Side-chain swaps in a minibinder against a putative glucose-6-phosphate 1-epimerase

The site on this putative glucose-6-phosphate 1-epimerase from Chitinimonas mixes nonpolar surface with charges of both signs. A binder has to cover proline, alanine and aromatic side chains without stranding the acids and bases beside them. All structures and binding outcomes here come from computational prediction, and none has been measured.

Target sequence: MSSSPDLIELVSPHGRARVSRQGAQVLDAQLQGRPLLWLSPLALFEAGKAIRGGVPICFPWFGKHPAGLPAHGFARNHDWNLLEQRADRVCFELRDDPRSRALWPFAFRLTLAITLDSRLHFDFRVENRDTQSFDFSYALHSYFAVGDCRECSLDGLAGRLRREVGHVTTPQPGSIALALPIDANFESAPDPLALHDGDRTIEIAAEGMRSAVVWNPGAAAETVADIGRHWPEYVCVERGNIGAATVTLLPGETHRAGMDLGWYEKGR

Starting binder, 72 residues: RDIFDFEEYNYYFEDFDFMFKAPLNDKDRVLVFKPKGSDTYVVKILDKRDNVVASYEESSLEEVKKLLEKLR

In the starting model, binder loop residue F13 lies against target P181, I182, D183, W215 and P217. Binder F16, M19, L31 and F33 gather around target A220, which belongs to a short helix. Each design is made from the current lead, initially this starting binder, and compared with it. Swaps always refer to binder positions.

Design 1. The swap L31I, in the binder's second strand, is predicted to be harmful. L31 rests on target P181, A219 and A220, whereas the isoleucine variant has no reliable docked position. The two side chains are isomers, so shape is the likely cause: isoleucine branches nearer the backbone and may fit this patch less well.

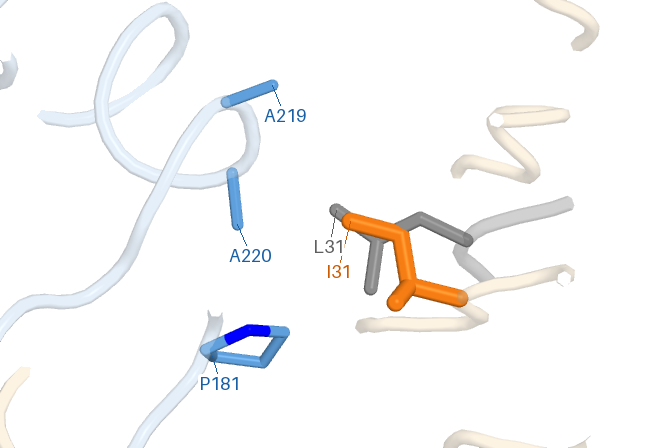
The L31I swap beside target P181, A219 and A220, with the old side chain in gray, the new one in orange and target residues in blue. Here and below, any dashes link polar atoms that lie close in one sampled model; the discussion ignores those that don't recur across predictions.

Design 2. K44F, in the third strand, is predicted to be advantageous and becomes the current lead. The lysine's salt bridge to target E222 gives way to a phenyl ring against target A219. Covering this small nonpolar residue may be worth more than an ion pair that competes with water. Elsewhere, binder N51 loses its hydrogen bond to target R150, while binder R49 gains a salt bridge to target D148 and approaches the like-charged R150.

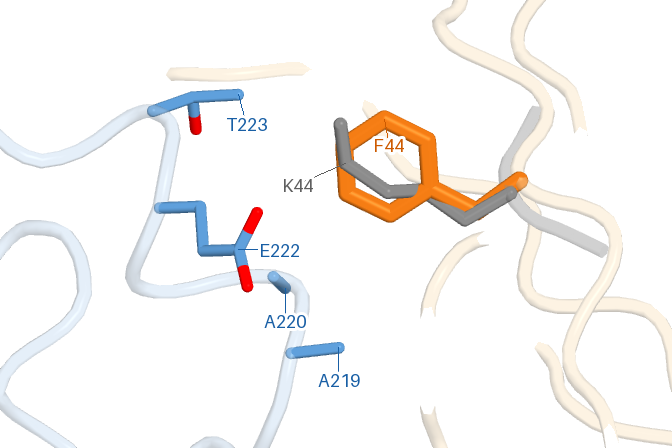
K44F with target A219, A220, E222 and T223.

Design 3. The loop swaps Y11W, F13I and R49K together rank far lower. In the lead, Y11 touches target V165, F13 spans the patch around target I182 and W215, and R49 pairs with target D148 and E151. The variant cannot be placed with confidence. Losing the broad ring at 13 is a plausible cause, but the bulkier tryptophan or the missing guanidinium group could also contribute.

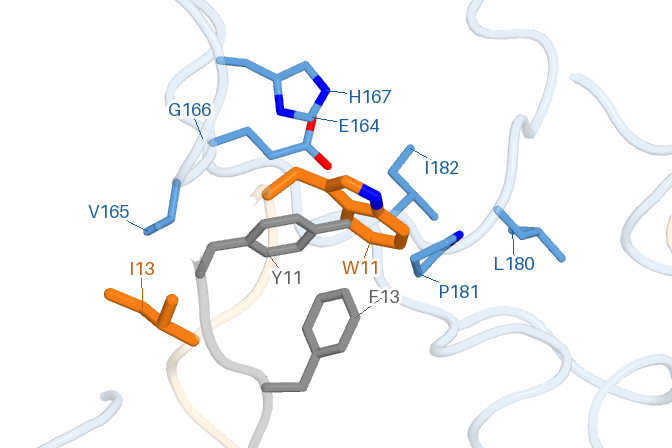
F13I and Y11W laid onto the earlier design's pose, near target E164 to H167 and L180 to I182.

Design 4. Combining D15N in a loop, K21R in the first strand and F44W is predicted to be severely damaging. No dependable complex emerges. Asparagine lacks the charge that pairs D15 with target R52. The other swaps enlarge K21, which hydrogen-bonds to the backbone of target L180, and F44, which sits on target A219. Lost charge and crowding are both possible explanations.

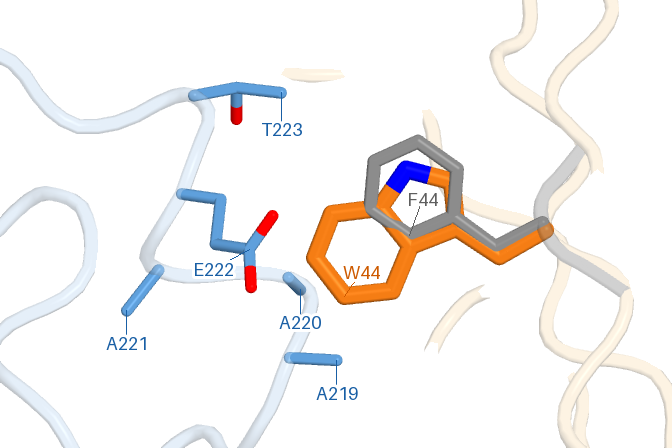
F44W laid onto the earlier design's pose, beside target A219 to T223.

Design 5. With Y12D in a loop, R29D in the second strand and V42H in the third, the binder ranks higher, and all three swaps are kept. Y12 only grazes target V165 and D183, whereas D12 lies against target K64 and forms a salt bridge with it. H42 brushes target T223, which the valine does not engage, and position 29 has no lasting contact in either form. The new charge pair is the most visible explanation, although it is not tested alone.

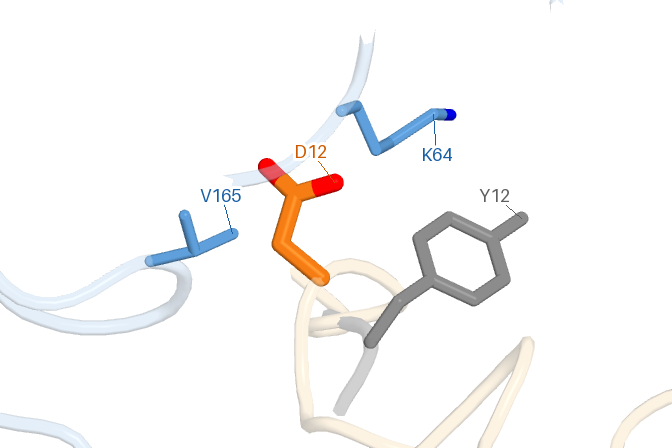
Y12D with target K64 and V165.

Design 6. The loop swaps Y9P and K36Q, with S55K in the fourth strand, are predicted to be helpful, giving a new lead. Positions 9 and 36 make no persistent target contact before or after. Unlike the serine, K55 reaches target E222, giving that acid a partner again, though it also comes near the positive target R229. Binder D17 gains a salt bridge to target K64. These pairs may account for the gain, and proline could stiffen its loop, but the contributions cannot be separated.

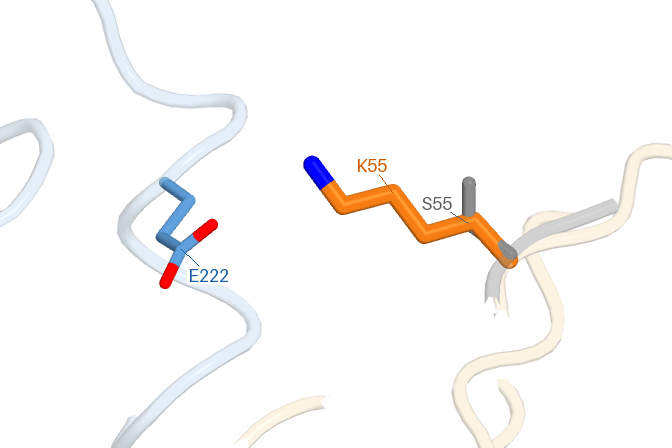
S55K with target E222.

Design 7. E7T, in the first helix, ranks lower. Neither side chain holds a contact with the target. Binder D12 stops packing against target K64, and binder E14 moves away from the like-charged target D183. These changes do not clearly explain the result, which may reflect an indirect effect on the neighboring loop.

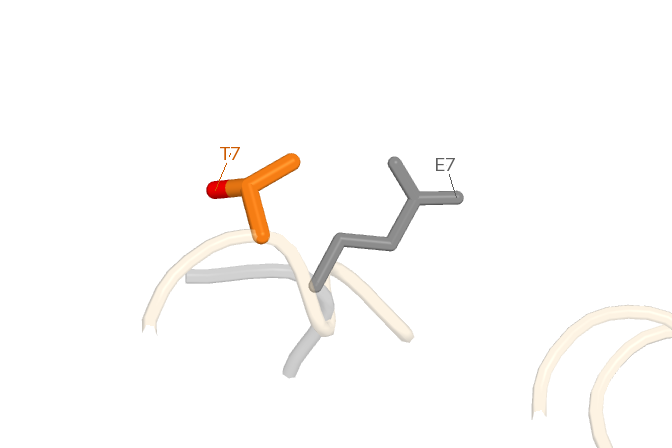
E7T, with no target residue close enough to be drawn.

Design 8. The set D12S, F33N and F44Y is predicted to be very harmful, and the model finds no convincing binding mode. Serine removes the charge facing target K64. Asparagine replaces the second-strand ring that covers target A220 and T223, and tyrosine adds a hydroxyl to the ring on target A219. Reduced nonpolar coverage and the loss of an ion pair may both matter.

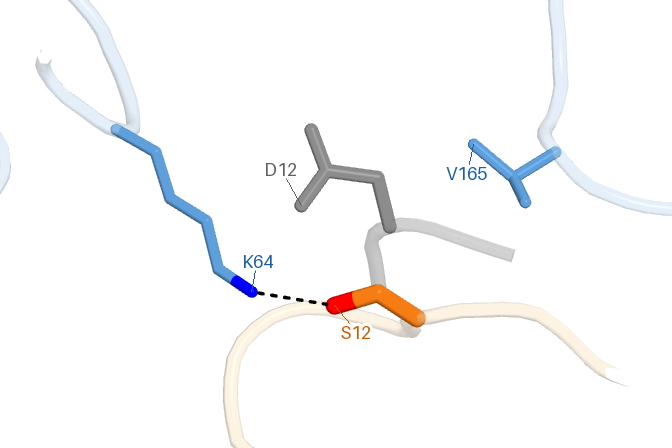
D12S with target K64 and V165.

Design 9. D12N, F33A and H42M rank much lower as a group. N12 still touches target V165, but its link to target K64 is now a hydrogen bond instead of a salt bridge. M42 packs against target T223 as the histidine does in the lead. A33 loses T223 and scarcely reaches target A220, probably leaving a gap. Binder E14 also loses its hydrogen bonds to target H141 and D183, so the disturbance extends beyond the swapped positions.

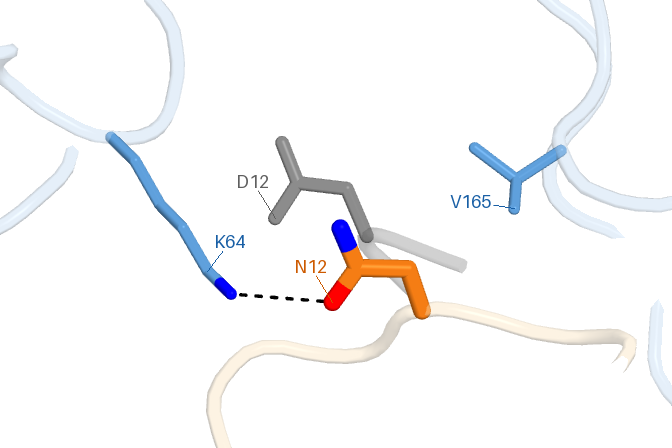
D12N with target K64 and V165.

Design 10. For Y11L, D15R and L31F, the predicted effect is strongly damaging. L11 gives up the tyrosine's faint contact with target V165. Reversing the charge at 15 trades target R52 for salt bridges to target D183 and E238 and packing on W215. F31 keeps target P181 and A220 but not A219. The binder shifts, and its F13 leaves target P181 and I182, suggesting that the new ion pairs do not make up for displaced packing.

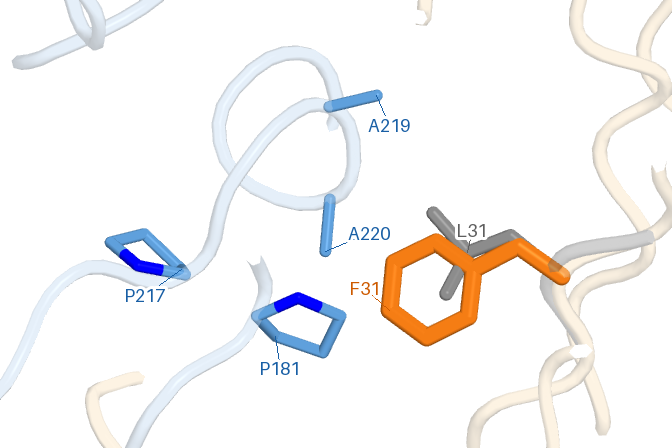
L31F with target P181, P217, A219 and A220.

Design 11. The loop swaps E14I, F16H and D50Y rank far below the lead. I14 lies against target K64, A71 and H72 but cannot reproduce the glutamate's hydrogen bonds to target H72 and H141. H16 bonds to the backbone of target A220 while giving up the phenylalanine's contacts with target P217 and V224. Y50 packs on target R150 and A179, where the aspartate has only glancing contacts. Positions 14 and 16 may each have received the wrong polarity for their surroundings.

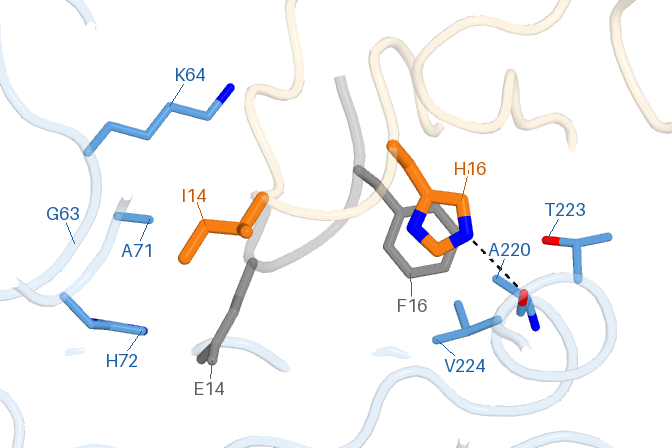
E14I and F16H with target G63, K64, A71, H72, A220, T223 and V224.

Design 12. L31A, F44H and R49E are predicted to be highly harmful in combination. H44 stays on target A219, but A31 appears too short to reach the leucine's patch. E49 loses the salt bridges to target D148 and E151, as expected for an acid facing acids. The binder moves, and its D12 and D17 both lose their pairing with target K64.

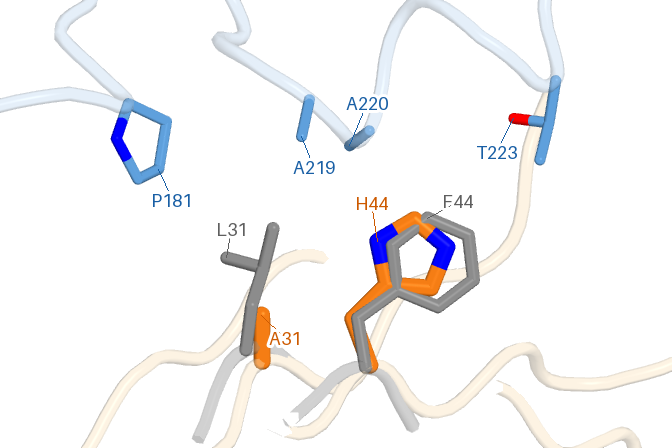
L31A and F44H with target P181, A219, A220 and T223.

Design 13. A binder carrying F13W, L31M and R49Q ranks lower. W13 keeps target P181, I182 and D183 and adds V165, but leaves W215 and P217. M31 retains target P181 and A220 without A219. Q49 preserves the backbone hydrogen bond to target R150 but forms no salt bridges, and binder D12 separates from target K64. Each replacement seems to do only part of its predecessor's job.

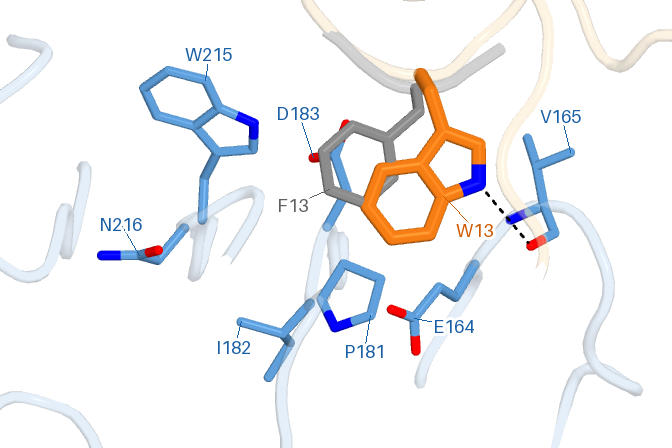
F13W with target E164, V165, P181, I182, D183, W215 and N216.

Design 14. D15M, F44Y and D50V are predicted to be damaging. M15 exchanges the salt bridge to target R52 for packing on target W215 and V224. Y44 remains on target A219 and adds a hydrogen bond to E222, while V50 packs against target R150 and bonds to it through the backbone. Binder E14 loses target H72. The added contacts apparently fail to offset the polar ones lost.

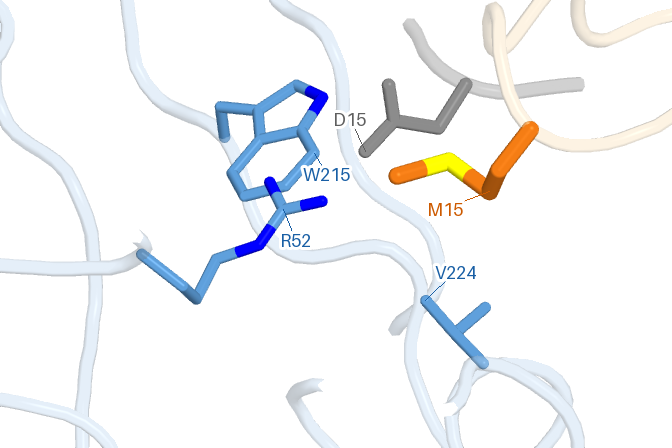
D15M with target R52, W215 and V224.

Design 15. F33L, with L46I in the third strand and N51K in a loop, ranks far lower. L33 still meets target A220 and T223, and I46 skims target A219 much as leucine does. K51 loses a marginal contact with target R150, perhaps through charge repulsion. Binder E14 gains a salt bridge to target R76 but loses its hydrogen bonds to H141 and D183. The small changes at the swapped sites do not explain so large a drop.

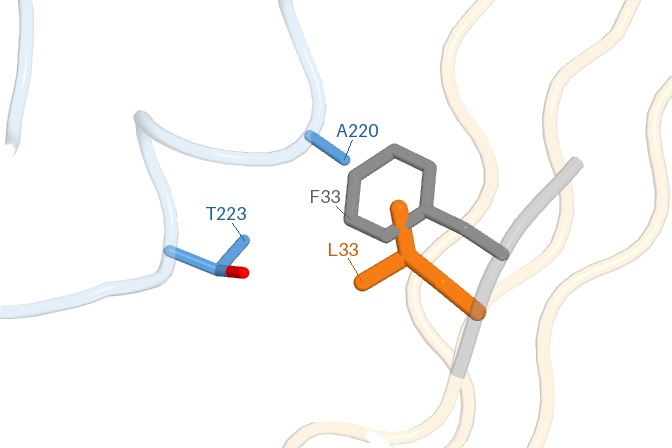
F33L with target A220 and T223.

Design 6 is the best overall. It carries Y9P, Y12D, R29D, K36Q, V42H, K44F and S55K, ranks far higher than the starting binder and has a confidently modelled interface.

Final binder: RDIFDFEEPNYDFEDFDFMFKAPLNDKDDVLVFKPQGSDTYHVFILDKRDNVVAKYEESSLEEVKKLLEKLR

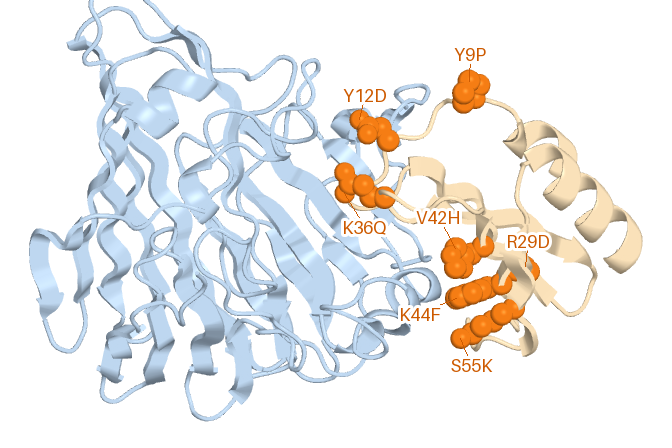
The final complex, with the target in pale blue, the binder in pale orange and side chains that differ from the start as orange spheres.

The predictions favor a closely fitted nonpolar center. Binder F13 covers target P181, I182, W215 and P217, while binder F16, M19, L31, F33 and F44 cover the surface around target A219 and A220. Single swaps support leucine over isoleucine at 31 and phenylalanine over lysine at 44. The other preferences at the interface rest on grouped swaps and are less certain.

Around that center, the predictions favor acids at binder positions 12 and 17 for target K64, and at 15 for target R52. Glutamate at 14 suits target H72 and H141, arginine at 49 suits target D148 and E151, and lysine at 55 suits target E222. They disfavor designs that shrink or reshape the central side chains, or neutralize or reverse the paired charges, even when new contacts appear. Positions away from the target also need care, as the predicted cost of E7T shows.